The target was a TlpA family protein disulfide reductase from Vibrio vulnificus, possibly a single domain of the full protein, and the binder was an 84-residue minibinder.

Target sequence: MSKYITLLLLSSVSIASECPTPDGFIEADNRLAWAYPTAKPVTLINLWAVWCPPCLKELPMLDNIATNSHYAIETIHIGNNPEAVENTFTKLEVKHLTKTIESNFNLLYDWGFQGLPATMVVINGSVRYGYAGYIRNNGKEVAQWLECLDSRYKEKT

Starting binder sequence: QEESPNIKSGEIFDDLSDAEDFLAEYMKDKEYLGEPTFANSKIYTYKAKDSNDIYYGAIQFYPDGEYEIFIIGFDENGNLIEIQ

Backbone model:
Amino acid sequence: MSKYITLLLLSSVSIASECPTPDGFIEADNRLAWAYPTAKPVTLINLWAVWCPPCLKELPMLDNIATNSHYAIETIHIGNNPEAVENTFTKLEVKHLTKTIESNFNLLYDWGFQGLPATMVVINGSVRYGYAGYIRNNGKEVAQWLECLDSRYKEKT
Amino acid sequence: QEESPNIKSGEIFDDLSDAEDFLAEYMKDKEYLGEPTFANSKIYTYKAKDSNDIYYGAIQFYPDGEYEIFIIGFDENGNLIEIQ
């Protein structure tokens, strides 16, 4: 028997059927097409600003779980201050997150959020989940969930 | 239920006015600069009284009725000098 068959026999009820959604993540109704390329089939997109304390507080957790190769963690800075982004990432020792700048604050509302921080999970180019506010979840819980989603929704090409 | 010895201030509150009172006391040595930014949180802006250091204090609202305090500070060169 292959190791893959043995794994299925050990957990056939649960392994392929579901990825339980962590508290605070809300499934998106409209499956909005994501306007930008993503590095991986499952990508978490975090929206932040330098003047947003809870935004800065969660960046180190996101940076830590971004070292996993199964999914991507990306950030979009809502603002127009690339020097402040660099200084903030340097001071927080953030090394694995993107530094994308988006100056159009109205896009936050178009993406269905009332403010910052705001987080989306994009799967195969579709916005599938959102999280409004500071992520209270343990980073390990989020990482395990994103890994599960990667396994479930990988493209076959 | 009881706070541990390392969680003294109760930076998480179940009443918004208690969270606002805490933030005001924490920032009492700073100059408040204007209207809060609203969203998932209230974000207040301050300046140090003896320098051009800028601070942001936030009260994050949670669906379960809790309020959490977050604080960041920058010096006049944009260097992060505080994060709570």
């Amino acid at each position: 028997m292959s190791k893959y068959i043995t794994l299925l026999l050990l957990s056939s009820v649960s392994i392929a059927s579901e990825c339980p959604t962590p508290d605070g993540f809300i499934e998106a109704d409209n499956r909005l097409a994501w306007a930008y390329p993503t590095a991986k089939p499952v990508t978490l997109i975090n929206l932040w600003a330098v003047w947003c304390p809870p935004c800065l507080k969660e960046l180190p957790m996101l940076d830590n779980i971004a070292t996993n190769s199964h999914y991507a963690i990306e950030t979009i800075h809502i603002g127009n201050n690339p020097e402040a982004v660099e200084n903030t990432f340097t001071k927080l020792e953030v090394k694995h997150l993107t530094k994308t700048i988006e100056s159009n604050f109205n896009l936050l509302y178009d993406w269905g959020f009332q403010g910052l921080p705001a987080t989306m999970v994009v799967i195969n180019g579709s916005v599938r989940y959102g999280y409004a506010g500071y992520i209270r979840n343990n980073g390990k819980e989020v990482a395990q969930w994103l890994e599960c989603l990667d396994s479930r929704y990988k493209e076959k090409t | 239920q009881e706070e541990s010895p390392n969680i003294k201030s109760g930076e998480i509150f179940d009443d918004l006015s208690d969270a606002e009172d805490f933030l005001a006391e924490y920032m009492k040595d700073k100059e408040y600069l204007g209207e809060p930014t609203f969203a998932n949180s209230k974000i207040y802006t301050y300046k140090a009284k003896d320098s051009n250091d800028i601070y942001y204090g936030a009260i994050q609202f949670y669906p379960d009725g809790e309020y959490e305090i977050f604080i960041i500070g920058f010096d006049e060169n944009g260097n992060l000098i505080e994060i709570q």

The site centred on the target's W51, C52, P53 and P54, flanked by helical residues such as L56, K57, K91 and L92 and by loops bearing Q114, Y134 and R136. The binder covered it with strands 3 and 4 and neighbouring loops. All structures and outcomes here were computed, and none was tested experimentally. Each variant was made from, and compared with, the current lead, initially the starting design.

The first variant, S41W with G57L and L80E, came out far behind in the prediction. Loop residue S41 had only grazed target L116, G57 on strand 3 had grazed target P53, and loop residue L80 had packed against target K91 and L92. The variant could not be placed reliably, so neither the added bulk nor the added charge could be singled out.

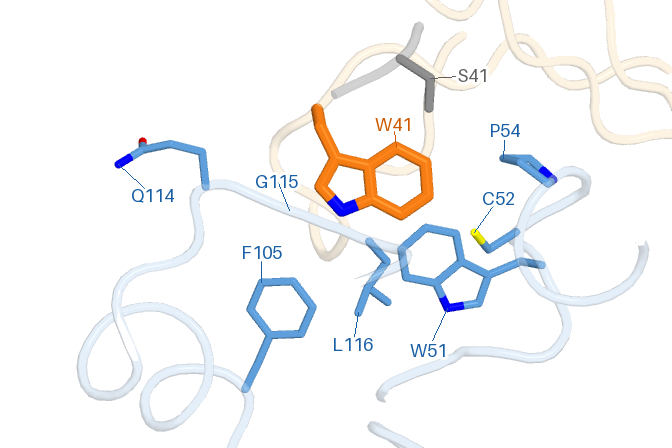
S41W, overlaid on the earlier pose near target W51, G115 and L116, with the old side chain gray, the new one orange and target residues blue. These views use one predicted model apiece and draw its polar contacts as dashes; the discussion ignores those that don't recur across predictions.

Y62D, N77T and Q84Y together were predicted to weaken binding greatly. On strand 3, D62 replaced aromatic packing on target R136 with a salt bridge. In the loops, T77 lost a faint contact with target N87, while Y84 made a backbone hydrogen bond to target K57. Binder F38 also gained packing, so new contacts alone did not make a better design.

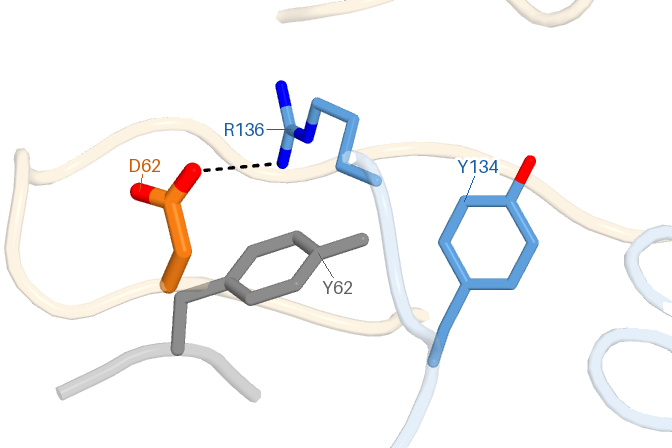
Y62D beside target Y134 and R136.

A variant carrying I12N, A39V and I72L was predicted to weaken binding. In the loops, N12 lost a marginal contact with target R136, and V39 still packed on target Q114. On strand 4, L72 kept target P53 and L56 but lost W51, while binder A58 lost target P54. Looser packing over this nonpolar patch may have contributed.

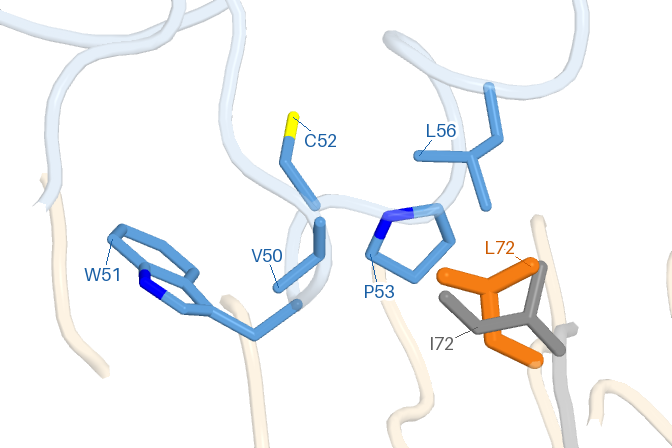
I72L near target W51, P53 and L56.

Combining Y56F, E66D and L80Q left the design far behind in the prediction. F56 on strand 3 still packed on target W51 and P53, and D66 on strand 4 still paired with target R136. Polar Q80, however, barely reached target K91 and lost L92. Binder I43, I72 and I83 also lost packing, suggesting a wider loosening.

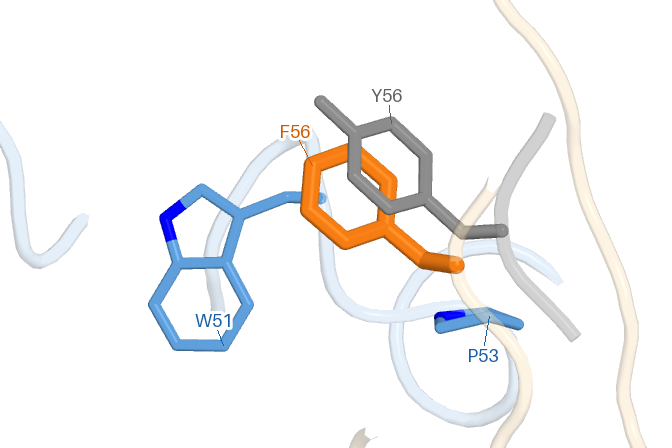
Y56F against target W51 and P53.

With N40Q, Y62S and E68K, predicted binding weakened sharply. Loop residue N40 had skimmed the target around L116 and G133, Y62 had packed on target R136, and E68 on strand 4 had lain near target Y134 and R136. No dependable pose emerged. Removing the ring or placing a positive charge near the arginine could each have been responsible.

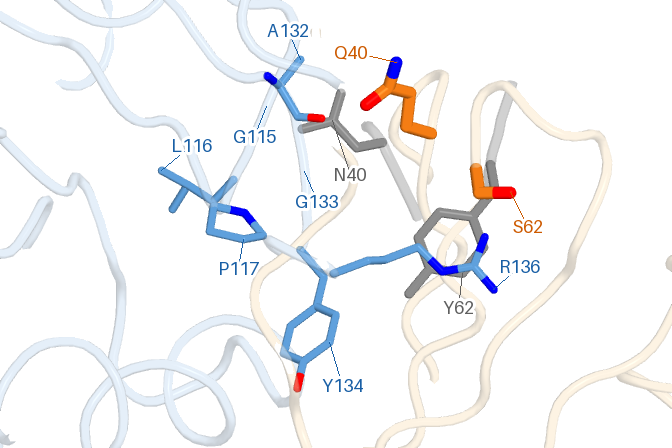
N40Q and Y62S, overlaid on the earlier pose near target L116, Y134 and R136.

The single mutation A58D was predicted to strengthen binding and became the current lead. On strand 3, D58 packed on target P53 and P54 just as alanine had. Elsewhere, binder E3 gained a salt bridge to target K57, N6 packed on target K91, and I7 replaced I83 against target L56. The benefit may have been indirect, since the local contacts did not explain it.

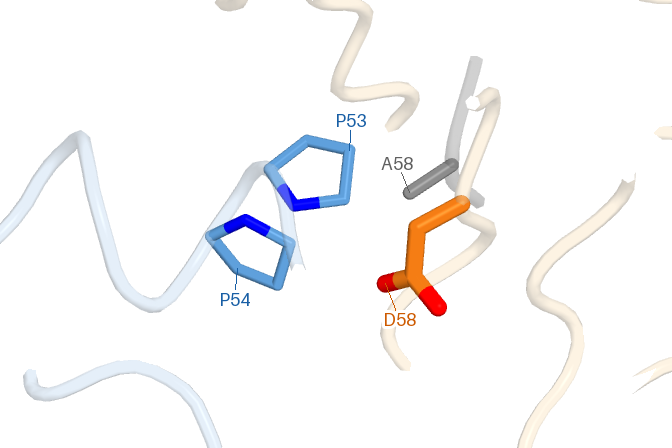
A58D against target P53 and P54.

F70K alone came out far behind in the prediction. From strand 4, F70 had packed on target P53, P54, K57 and Y134, whereas the lysine variant had no reliable pose. A flexible, charged chain probably could not replace a flat ring against the prolines, particularly beside a target lysine.

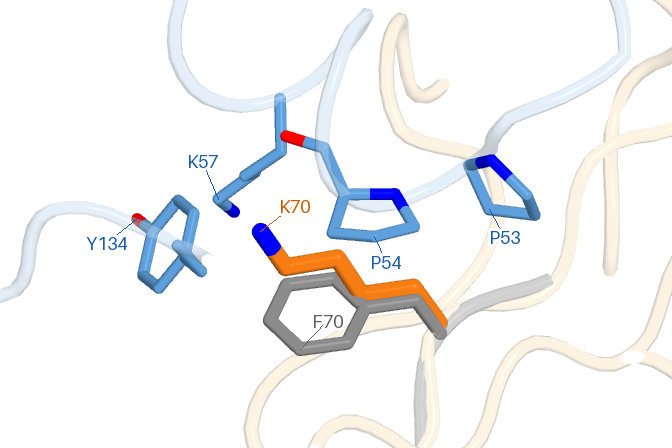
F70K, overlaid on the earlier pose among target P53, P54, K57 and Y134.

S41D, F74R and G78Y jointly came out ahead in the prediction, and all were carried forward in the current lead. D41 packed on target G115 and hydrogen-bonded to the backbone of L116. On strand 4, R74 retained the phenylalanine's packing on target V50 and added hydrogen bonds to the V50 backbone and T88. Loop residue Y78 reached target V50 and A84, where glycine had only brushed N87. Any of these could have helped.

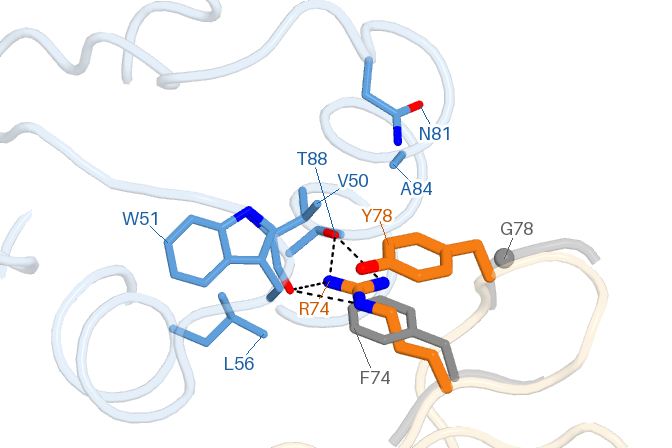
F74R and G78Y near target V50, A84 and T88.

The mutations Y62M, E68R and Y78H were predicted to weaken binding severely. They removed the tyrosine lying on target Y134 and R136, reversed a nearby charge, and put a smaller, more polar ring in place of the one on target V50 and A84. Without a trustworthy pose, their effects could not be separated.

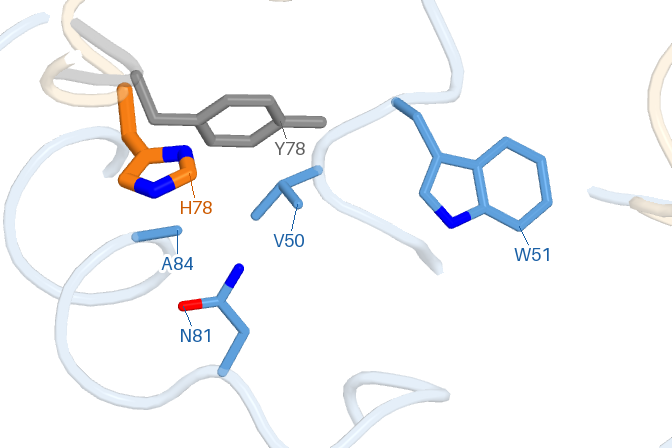
Y78H, overlaid on the earlier pose near target V50 and A84.

I71L left predicted binding essentially unchanged, and the current lead was kept. Both side chains at this strand 4 position only grazed target P53, consistent with a minor role at the interface.

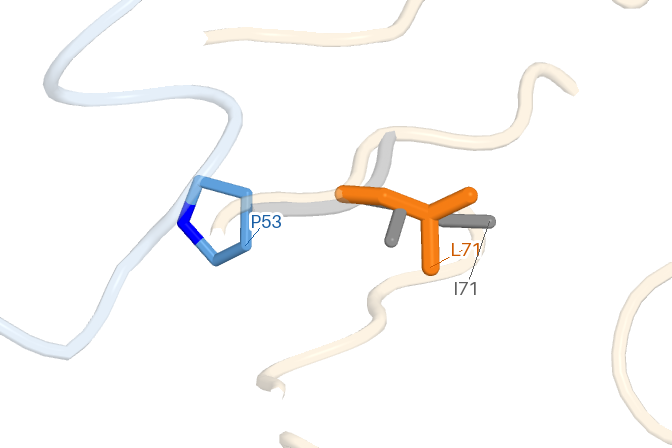
I71L near target P53.

A variant with N6D, F70W and I72M fell behind in the prediction. Loop residue D6 formed a salt bridge with target K91, W70 kept the phenylalanine's partners, and M72 added target C52 to those of isoleucine. However, binder S9 lost its hydrogen bond to target K57, and D41 lost its bond to the target L116 backbone, which binder Q60 now engaged. The altered side chains may have displaced their neighbours.

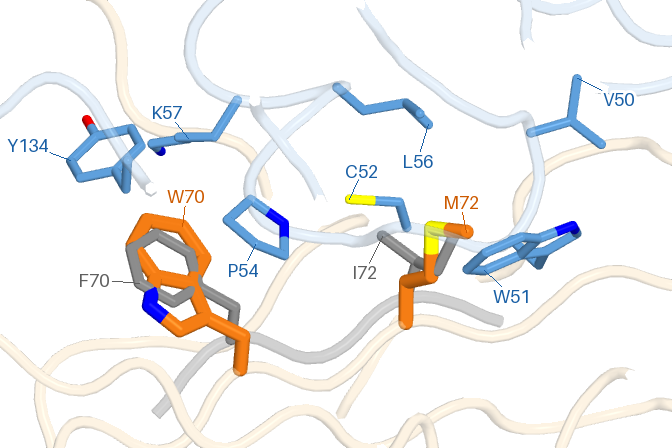
I72M and F70W near target W51, C52, K57 and Y134.

S4V, I7D and S9W, all in the N-terminal loop, were predicted to weaken binding. S4 had brushed target L92, I7 had packed on target L56, K57 and L92, and S9 had hydrogen-bonded to target K57. None of the replacements held a steady contact. Aspartate was plausibly a poor match for the target's leucines, although it was not tested alone.

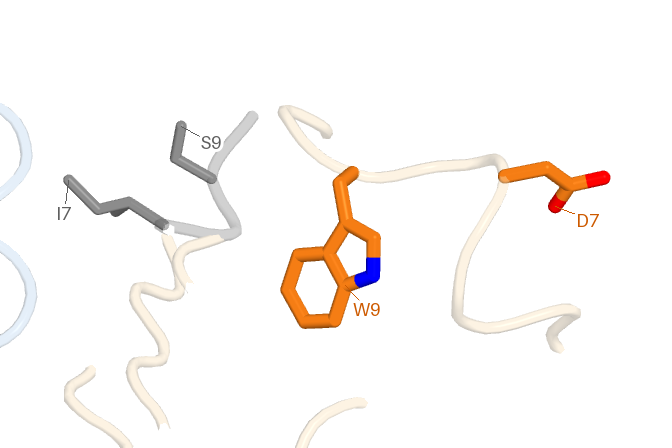
I7D and S9W, with the old binder overlaid on the new pose and no target residue close enough to draw.

N6Y, D41Q and I72V came out about level in the prediction and were not retained. Y6 packed on target K91 and L92. Q41 preserved the hydrogen bond to the target L116 backbone, suggesting that this bond did not require a charge. The smaller V72 kept target P53 but lost W51 and L56, so gains and losses may have cancelled.

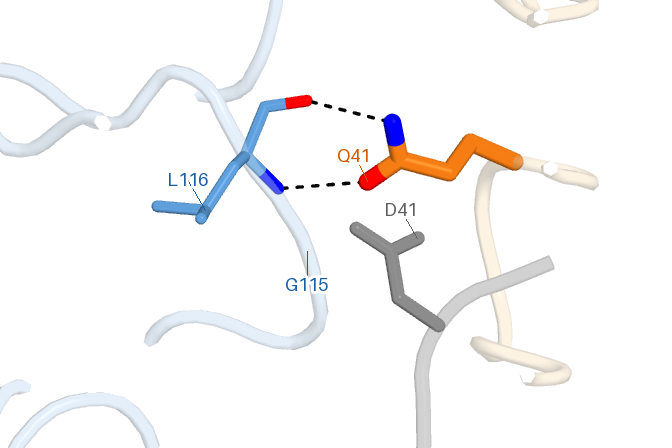
D41Q beside target G115 and L116, with the old binder overlaid on the new pose.

Reversion by R74F was predicted to weaken binding. Phenylalanine packed on target V50 and L56 but could not make the arginine's hydrogen bonds to the V50 backbone and T88. Binder I7, S9 and Y78 also lost contacts. This single change showed that arginine was favored here, probably because it combined packing with hydrogen bonding.

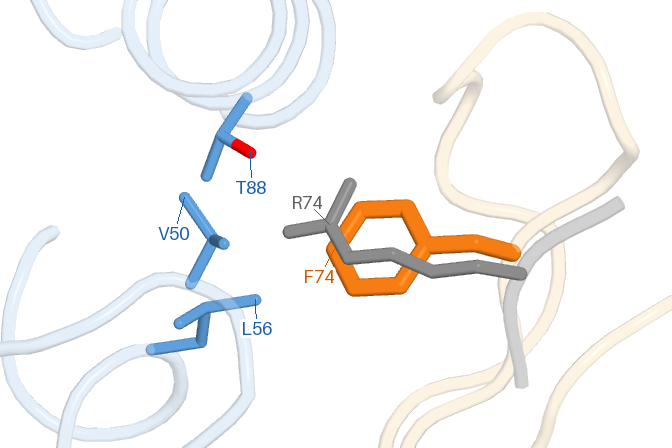
R74F among target V50, L56 and T88.

E68M on its own fell far behind in the prediction. Glutamate had only grazed target Y134, and methionine grazed Y134 and R136, so direct contacts did not account for the drop. A negative charge near target R136 may have mattered, which would also fit the earlier variants with lysine or arginine here.

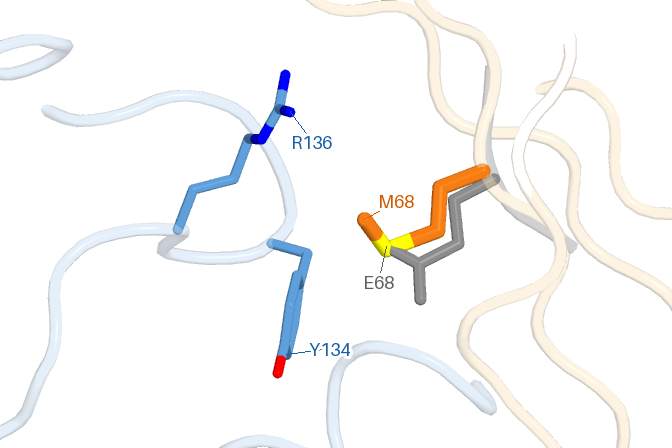
E68M near target Y134 and R136.

Together, E68R, F70Y and Y78H were predicted to weaken binding substantially. They reversed the charge near target Y134, added a hydroxyl to the ring on target P53 and P54, and changed the ring on target V50 and A84. The complex could not be modelled with confidence. Losing E68 might have sufficed, leaving the other mutations unresolved.

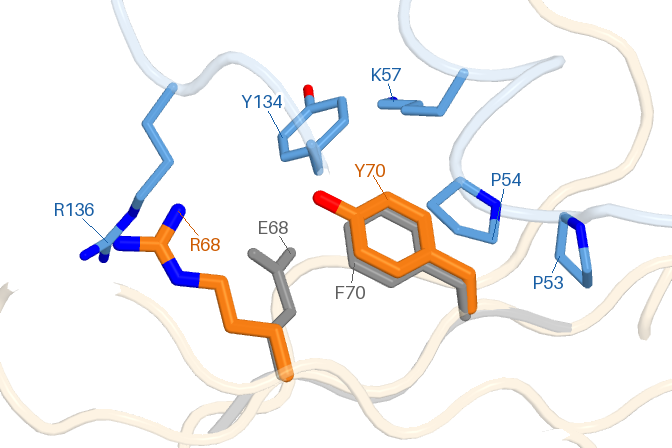
F70Y and E68R, overlaid on the earlier pose near target P53, P54, Y134 and R136.

E66D made no appreciable difference to predicted binding and was not kept. The shorter aspartate barely reached target R136, losing the glutamate's salt bridge, and binder D41 lost its packing on target G115. That salt bridge thus appeared dispensable, perhaps because binder D64 also paired with R136.

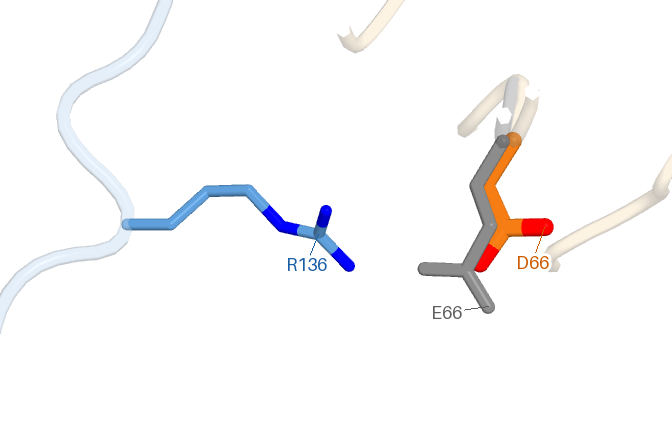
E66D beside target R136.

The best design overall carried S41D, A58D, F74R and G78Y. It came out far ahead of the starting design in the prediction, with a confidently modelled interface.

Final binder sequence: QEESPNIKSGEIFDDLSDAEDFLAEYMKDKEYLGEPTFANDKIYTYKAKDSNDIYYGDIQFYPDGEYEIFIIGRDENYNLIEIQ

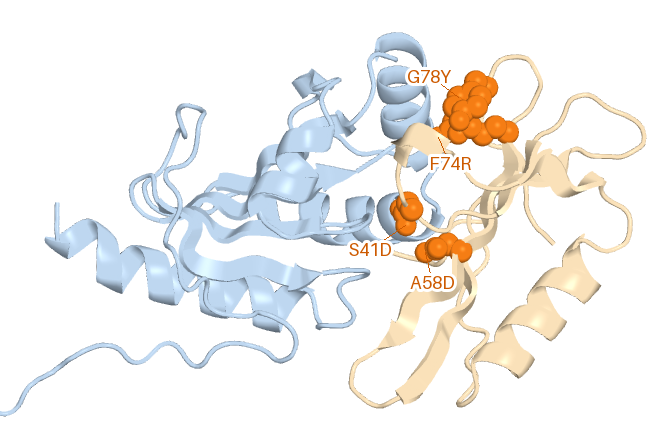
The final complex, with the target pale blue, the binder pale orange and side chains that differ from the start as orange spheres.

The predictions favored a largely nonpolar cover over target W51, P53, P54 and L56, supplied by binder Y56, F70 and I72 and extended toward target L92 by I7 and L80. Single mutations gave the firmest support for phenylalanine over lysine at binder position 70, arginine over phenylalanine at 74, aspartate over alanine at 58, and glutamate over methionine at 68. Combined mutations pointed less securely to a hydrogen-bonding side chain at 41 for the target L116 backbone, and to tyrosine at 62 against target Y134 and R136 and at 78 against target V50 and A84. Binder positions 66 and 71 tolerated conservative changes.

The changes to avoid were lysine at 70 and loss of the acid at 68 or the arginine at 74. Polar residues at 7 or 80 and replacements for Y62 also appeared only in variants with weaker predicted binding, though always alongside other mutations. Added salt bridges did not guarantee an advantage when existing packing or hydrogen bonds were lost.